# Recognition of ribosomal protein bS6 by a nanobody

The target is bS6 from Bacillota, a protein of the small ribosomal subunit. The site lies mostly on its β-strands, with contributions from loops, and presents a mixture of aliphatic, aromatic and charged side chains. The binder is a nanobody (VHH), which approaches this surface with its loops CDR1, CDR2 and CDR3. All structures and binding effects described here are computed predictions, not measurements.

Target sequence: MKYEMLYLIDSSIAEDAREALIAKFEGLVASLGGKVLSTDKWGVKKLAYPIDYKSDAFYVLMTFEADGSSIKELDRVCGITDGVLRRMITKAN

Starting nanobody: QLQLVESGGGLVQAGGSMRLSCAASRNVFNLVVGWHRQAPGKQRELVAKILGWAAEYADSVKGRFTISRDNTKNTVYLQMNSLKVEDTAVYYCAAKRFSASEYYWGQGTQVTVSS

This is the structural model for those sequences.
């Protein structure tokens, strides 16, 4: 099943820490038996409203294949990861 | 599959305000949703879009237009204030998946700003 995860990284963390977060989630998909198809770094974008008192965030779109049973664990890990402000996982049509 | 229906257009005097609505056939929080416009003799241009938690605007409308979303009604709005004659156009609602290149388009609604 094909999925898209849009997630927001705190723009104030260093670039190498940001890259490590991105690599962590790609590795997590693989460890759950999935396959990363692409990771698109959309860069810093201004938020429509403040999140955790921040007015912008670094947007990343990861597109991947995974079993639906793996999505809950991916969402859980993303939700407890320092530096990740928000995440949303959606099935691709 | 996804259907988008615009409403709220019409005639308005310069300096006035108008709100456009885009009713979607399903929840669109997981899509890029935007307003585009096409004036006579010009190419269609992006006016505003929502993608997740961010909103982006064309420079020509910043400070005057506000895009918003009501997920309980599957509706995206464009509030247009301080309207100028140059804002006269057909306004289209458009949506796509984050990774897609192709948009689903509405039929458009005419906005005419008279001096």
């Amino acid at each position: 099943m094909k999925y898209e995860m849009l997630y927001l990284i705190d723009s104030s963390i260093a670039e190498d820490a940001r890259e490590a977060l991105i690599a962590k989630f790609e590795g997590l998909v693989a460890s759950l038996g999935g396959k990363v198809l692409s990771t698109d770094k959309w860069g810093v974008k201004k938020l429509a409203y403040p999140i955790d008192y921040k007015s912008d965030a670094f947007y990343v779109l990861m597109t991947f294949e995974a079993d639906g049973s793996s999505i809950k664990e991916l969402d859980r890990v993303c939700g407890i990861t320092d530096g990740v402000l928000r995440r949303m996982i959606t099935k691709a049509n | 599959q996804l259907q988008l229906v615009e409403s709220g257009g019409g005639l308005v005097q310069a300096g006035g305000s108008m709100r456009l609505s885009c009713a979607a056939s399903r929840n669109v929080f997981n899509l890029v949703v935007g307003w585009h416009r096409q004036a006579p003799g010009k190419q269609r241009e992006l006016v505003a879009k929502i993608l997740g938690w961010a909103a982006e605007y064309a420079d020509s409308v910043k400070g005057r237009f506000t895009i918003s979303r009501d997920n309980t009604k599957n509706t995206v709005y464009l509030q247009m204030n301080s309207l100028k004659v140059e804002d006269t156009a057909v306004y289209y609602c458009a949506a796509k998946r984050f990774s897609a290149s192709e948009y689903y388009w509405g039929q458009g609604t005419q906005v005419t700003v008279s001096s």

Residues are numbered sequentially along each chain, without an antibody numbering scheme.

In the starting model, CDR1 rests Phe29 on target Met88 and Asn30 on target Thr90. CDR2 places Leu51, Trp53 and Ala54 around target Tyr59, while its Glu56 forms a salt bridge with target Lys45. CDR3 meets the target through Arg97, Phe98 and Ser99. Each round makes a mutation in the best design so far and is judged against that design.

## Round 1: p.Ser99Tyr

The CDR3 mutation p.Ser99Tyr is predicted to weaken binding. Ser99 hydrogen-bonds to target Glu4 through both its backbone and its hydroxyl, a compact arrangement well suited to a carboxylate. Tyrosine also has a hydroxyl, but carries it at the far end of a bulky ring, probably too far out to do the same job. The variant cannot be placed reliably on the target, so its contacts are unknown. Ser99 stays.

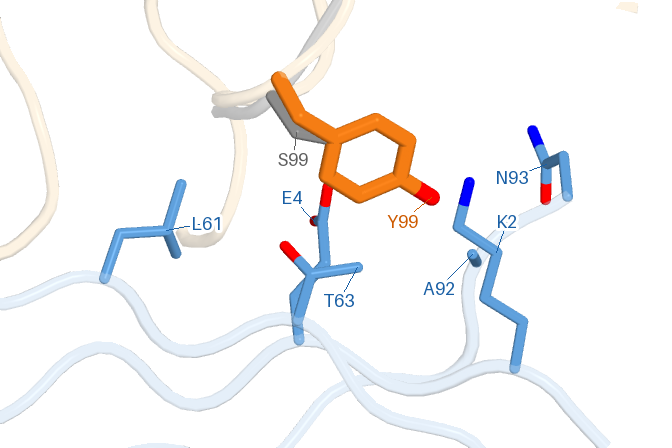
The p.Ser99Tyr variant laid onto the earlier design's pose near target Glu4, Leu61 and Asn93, with the old side chain in gray, the new one in orange and target residues in blue. Dashes in these pictures mark polar contacts in a single prediction; the discussion ignores those that don't recur across predictions.

## Round 2: p.Phe98Ser

With p.Phe98Ser, one position earlier in CDR3, predicted binding is weaker. Phe98 lies against target Leu6, Trp42, Leu61 and Met88, a hydrophobic patch on the strands. No dependable binding geometry emerges for the variant, but a small polar serine would presumably leave much of that patch uncovered. The mutation is dropped.

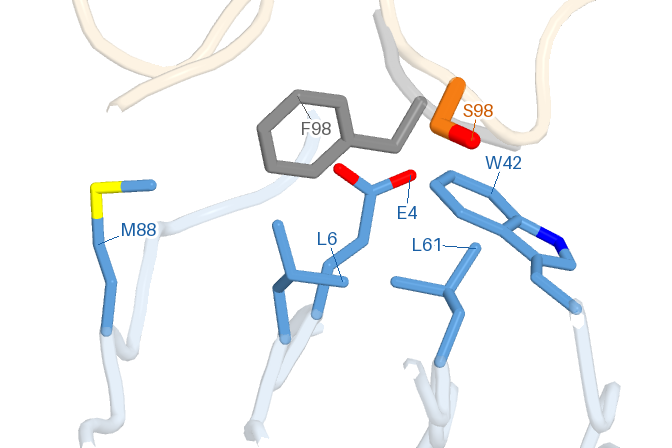
The p.Phe98Ser variant superimposed on the earlier pose, with target Glu4, Leu6, Trp42, Leu61 and Met88.

## Round 3: p.Gly52Ile

In CDR2, p.Gly52Ile is predicted to be deleterious. Gly52 only grazes target Leu6 and Tyr59, which might suggest room for a hydrophobic side chain. With isoleucine, however, the modelled complex becomes uncertain. The space may be too tight, or the loop may need a backbone conformation that glycine adopts more easily than other residues. Gly52 is retained.

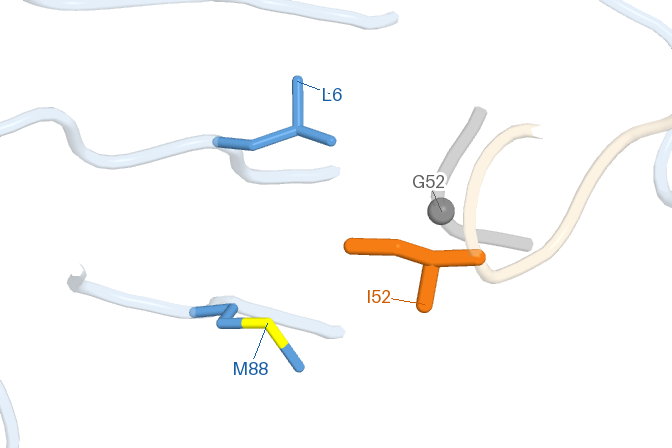
The site of p.Gly52Ile, with target Leu6 and Met88.

## Round 4: p.Trp53Tyr

The design carrying p.Trp53Tyr in CDR2 underperforms in silico. Trp53 nestles among target Leu6, Leu8, Ile51, Arg86, Arg87 and Met88, and its backbone hydrogen-bonds to target Tyr59 and to the backbone of target Ala48. Tyrosine is aromatic too, but its smaller ring probably cannot span the surface that the indole covers. The variant has no trustworthy pose against which to check this, and the starting nanobody remains the best design so far.

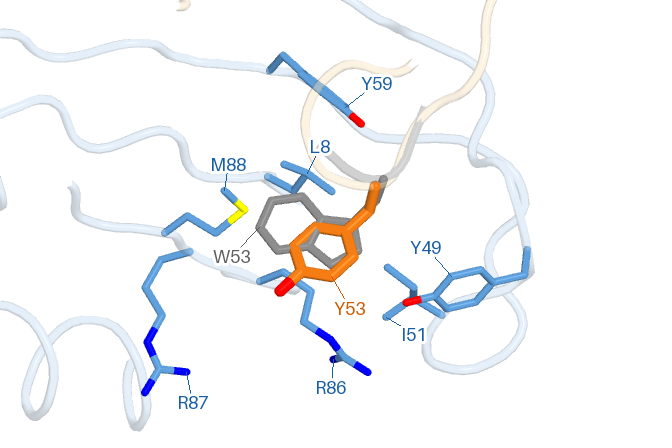
The mutation p.Trp53Tyr amid target Leu8, Ile51, Tyr59, Arg86, Arg87 and Met88.

## Round 5: p.Phe98Tyr

The CDR3 mutation p.Phe98Tyr is predicted to strengthen binding. The ring stays against target Trp42 but leaves Leu6, Leu61 and Met88, and instead lies along target Lys45 and hydrogen-bonds to it. Tyrosine suits a lysine neighbour, offering a flat face to the aliphatic stem and an oxygen to the amino group.

Other binder residues adjust. Phe29 gains contact with target Leu6, and Asn30 exchanges simple packing on target Thr90 for hydrogen bonds to Glu4 and Thr90. Glu56 loses its salt bridge to target Lys45, and Ser99 its backbone bond to target Glu4. The benefit may therefore come from this wider rearrangement as well as from the hydroxyl's own bond. Tyr98 is carried forward.

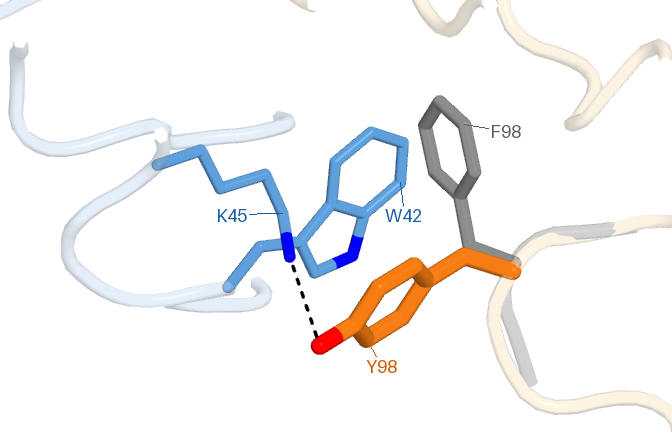
The mutation p.Phe98Tyr beside target Trp42 and Lys45, with the old binder laid onto the new pose.

## Round 6: p.Gly52Thr

Predicted binding is much weaker with p.Gly52Thr in CDR2. Glycine's glancing contact with target Leu6 and Tyr59 gives way to a complex too uncertain to interpret. Threonine is smaller and more polar than isoleucine, yet both branch at the β-carbon and both fare poorly. This points to crowding or backbone strain more than to polarity, and glycine stays.

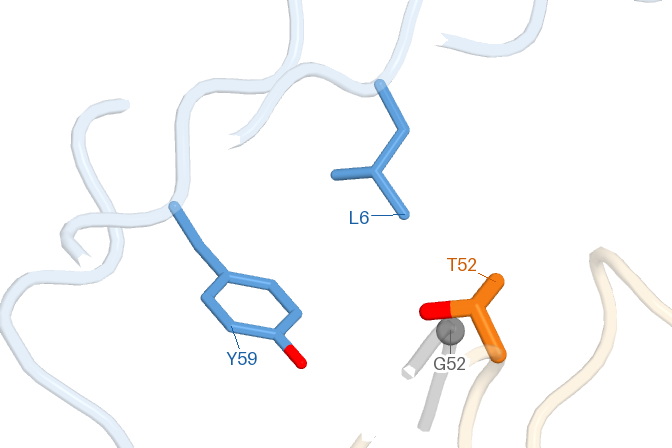
The site of p.Gly52Thr, with target Leu6 and Tyr59.

## Round 7: p.Ala54Ser

The design with p.Ala54Ser in CDR2 is expected to be a much stronger binder. Ala54 touches target Lys45 and Tyr59 and makes a backbone hydrogen bond to the latter. Serine keeps that bond and replaces the packing with hydrogen bonds to Tyr59 and to the backbone of target Lys46. Nearby, binder Ala55 loses contact with target Ala48.

A short hydroxyl side chain has little flexibility to give up on binding, and here it appears to find partners good enough to repay the cost of leaving water. Ser54 joins Tyr98 in the best design so far.

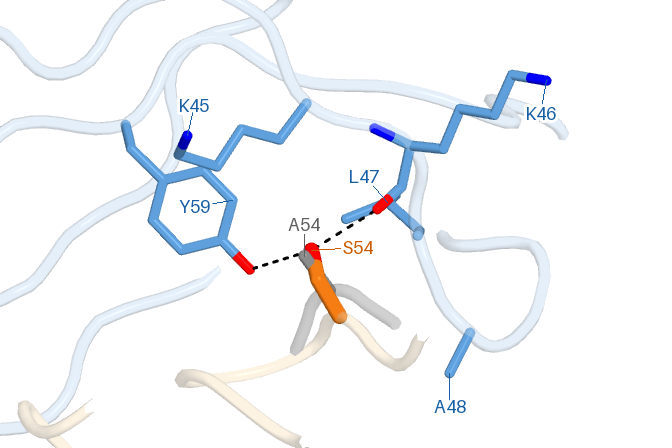
The mutation p.Ala54Ser alongside target Lys45, Lys46, Leu47, Ala48 and Tyr59.

## Round 8: p.Asn30Asp

In CDR1, p.Asn30Asp is predicted to be strongly deleterious. Asn30 hydrogen-bonds to target Glu4 and Thr90. Aspartate has nearly the same shape, but lacks the amide's donor group and brings a negative charge close to Glu4. Lost hydrogen bonds and added repulsion are the likely causes, and Asn30 is kept.

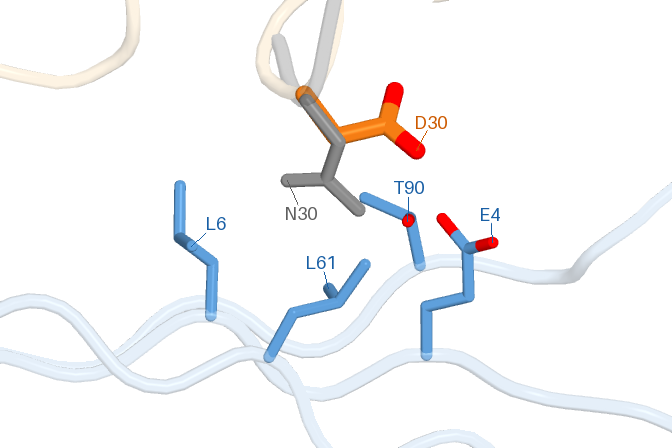
The site of p.Asn30Asp, with target Glu4, Leu6, Leu61 and Thr90.

## Round 9: p.Leu51Arg

The CDR2 mutation p.Leu51Arg is predicted to weaken binding greatly. Binder Leu51 rests against target Trp42 and Lys45, with its backbone bonded to target Tyr59. Arginine keeps only the contact with Lys45, where it sets one positive charge beside another. Binder Tyr98 also loses its packing and hydrogen bond with that lysine and touches target Leu61 instead. The charge seems to unsettle a neighbouring interaction as well as its own, so leucine remains.

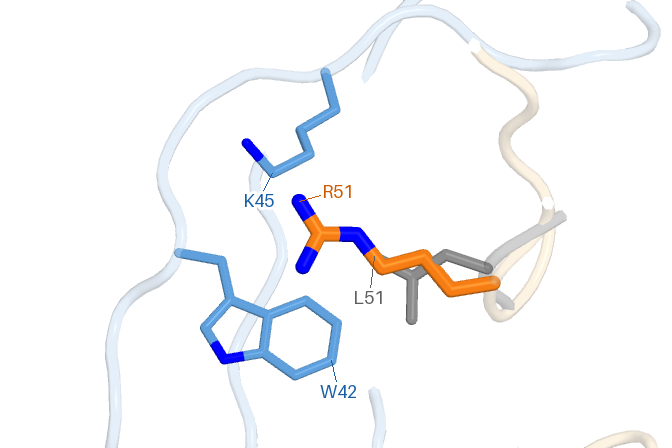
The mutation p.Leu51Arg next to target Trp42 and Lys45.

## Round 10: p.Phe29Tyr

With p.Phe29Tyr in CDR1, the design underperforms in silico by a wide margin. Phe29 lies on target Leu6 and Met88, whereas tyrosine retains only Met88. The chemical change is the same as in round 5, but this hydroxyl gains no hydrogen bond to the target and is probably costly to accommodate on a nonpolar surface. Phe29 is retained.

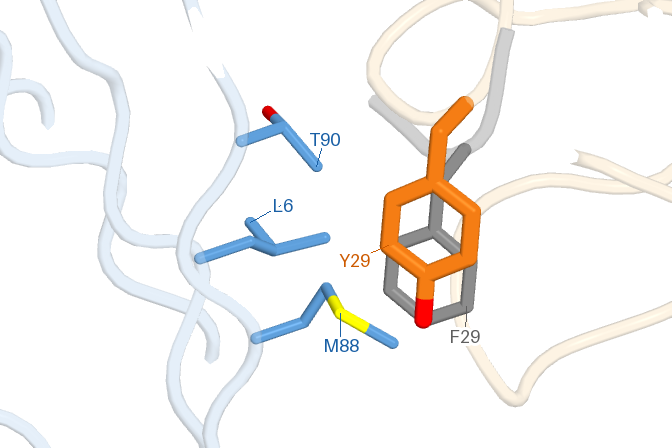
The site of p.Phe29Tyr, with target Leu6, Met88 and Thr90.

## Round 11: p.Ser54His

The CDR2 variant p.Ser54His is expected to be a weaker binder. Histidine preserves the hydrogen bond to the target Lys46 backbone and its own backbone bond to target Tyr59. It adds packing against Lys45 and Tyr59, but lacks serine's side-chain bond to Tyr59.

Binder Leu51 and Trp53 also lose their backbone bonds to Tyr59, and Leu51 parts from Lys45, suggesting that the larger ring displaces the loop. New contacts of binder Asn30 with target Leu61 and binder Ala55 with target Ala48 apparently do not compensate. Ser54 stays.

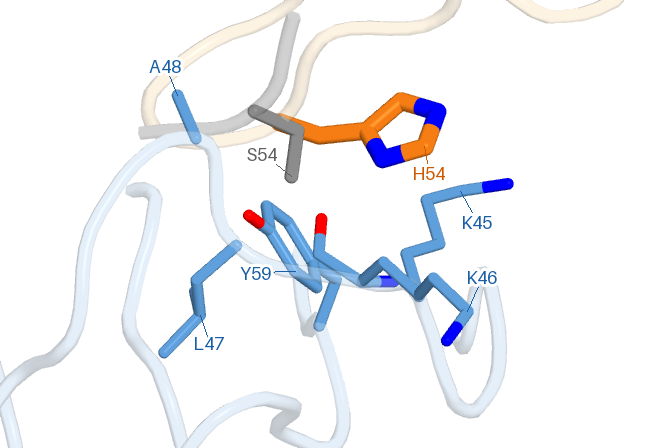
The mutation p.Ser54His beside target Lys45, Lys46, Ala48 and Tyr59.

## Round 12: p.Tyr98His

In CDR3, p.Tyr98His is predicted to be neutral. Like tyrosine, histidine sits against target Trp42 and Lys45 and hydrogen-bonds to the lysine, while binder Asn30 picks up a contact with target Leu6. Taken with the phenylalanine and serine results, this suggests that the position favors a ring combined with a hydrogen-bond acceptor. With no clear gain, the best design so far keeps Tyr98.

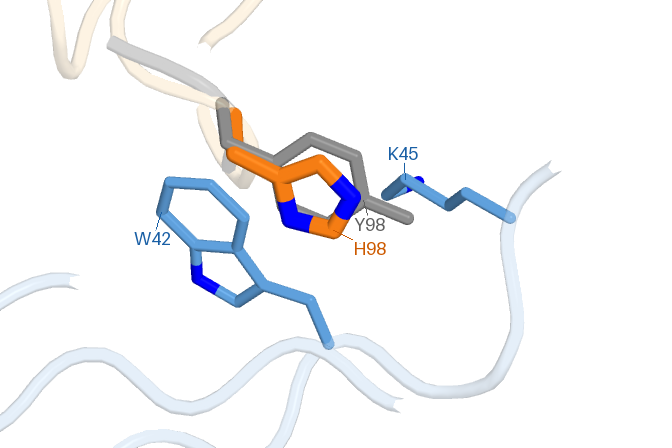
The site of p.Tyr98His, with target Trp42 and Lys45.

## Round 13: p.Arg26Ser

Predicted binding is essentially unchanged by p.Arg26Ser in CDR1. In the best design so far, Arg26 leans on Asn93, the last residue of the target chain, whereas serine makes no persistent contact with the target. Chain ends are often mobile and exposed, so this contact may be worth little. The mutation is not adopted.

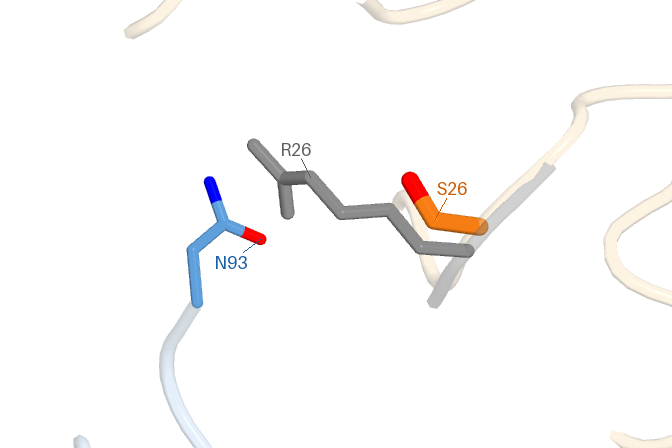
The mutation p.Arg26Ser near target Asn93.

## Round 14: p.Arg26Asn

At the same position, p.Arg26Asn performs about as well in silico as the best design so far. Asparagine likewise gives up the contact with target Asn93 and forms no lasting replacement. The agreement with serine suggests that neither the length nor the charge of arginine matters much here. Arg26 remains by default.

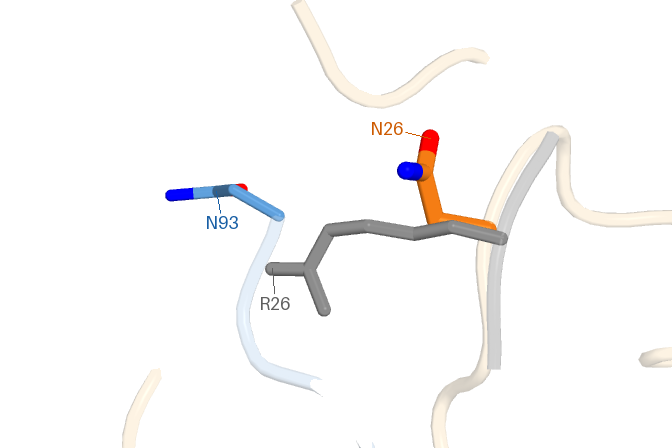
The mutation p.Arg26Asn near target Asn93.

## Round 15: p.Ser54Gly

The CDR2 mutation p.Ser54Gly is predicted to be highly deleterious. Glycine keeps the backbone hydrogen bond to target Tyr59 but cannot make the hydroxyl's bonds to Tyr59 and the target Lys46 backbone. Binder Trp53 also loses its packing against Tyr59. Alongside alanine and histidine, this result suggests that serine braces the loop by being both small and able to hydrogen-bond. It is kept.

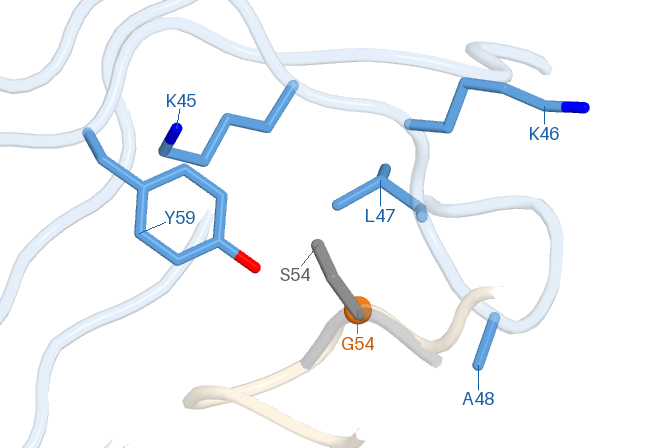
The site of p.Ser54Gly, with target Lys45, Lys46, Ala48 and Tyr59.

## Round 16: p.Trp53Phe

With p.Trp53Phe in CDR2, the nanobody is expected to be a far weaker binder. The backbone bonds to target Ala48 and Tyr59 survive, as does packing against target Leu8, Ile51 and Arg86. The smaller ring, however, no longer lies against Leu6, Tyr59, Arg87 or Met88. Since tyrosine also falls short, the breadth of the indole probably matters more than aromatic character alone. Trp53 stays.

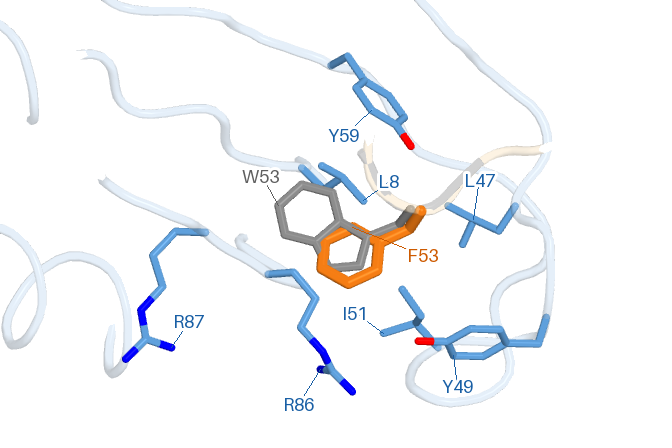
The mutation p.Trp53Phe amid target Leu8, Ile51, Tyr59, Arg86 and Arg87.

## The resulting design

The best design overall carries p.Ala54Ser and p.Phe98Tyr. Its predicted binding is much stronger than that of the starting nanobody, and its interface is modelled with confidence.

Final nanobody: QLQLVESGGGLVQAGGSMRLSCAASRNVFNLVVGWHRQAPGKQRELVAKILGWSAEYADSVKGRFTISRDNTKNTVYLQMNSLKVEDTAVYYCAAKRYSASEYYWGQGTQVTVSS

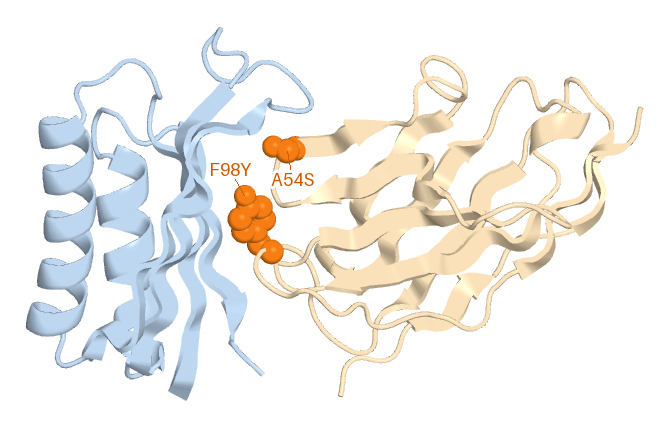
The whole final complex, with the target in pale blue, the binder in pale orange and the mutated side chains, Ser54 and Tyr98, as orange spheres.

## What bS6 wants from a binder

The predictions favor a closely fitted CDR2. Tryptophan at binder position 53 covers the broad surface around target Leu6, Leu8 and Met88, while serine at 54 links target Tyr59 to the Lys46 backbone. Glycine is preferred at 52, and nonpolar leucine at 51 suits target Trp42 and Lys45.

In CDR1, they favor a nonpolar ring at 29 over target Leu6 and Met88, and a neutral amide at 30 for target Glu4 and Thr90. In CDR3, position 98 does best with a ring that can hydrogen-bond to target Lys45, either tyrosine or histidine. Binder Arg97 forms a salt bridge with target Glu4 in the final model, although no mutation tests its worth. Position 26 tolerates both replacements tried.

The predictions argue against negative charge beside target Glu4 and positive charge beside target Lys45. On the binder, they also disfavor smaller rings at 53, β-branched residues at 52, bulky rings at 54 or 99, loss of the hydroxyl at 54 or of the ring at 98, and an unpartnered hydroxyl at 29.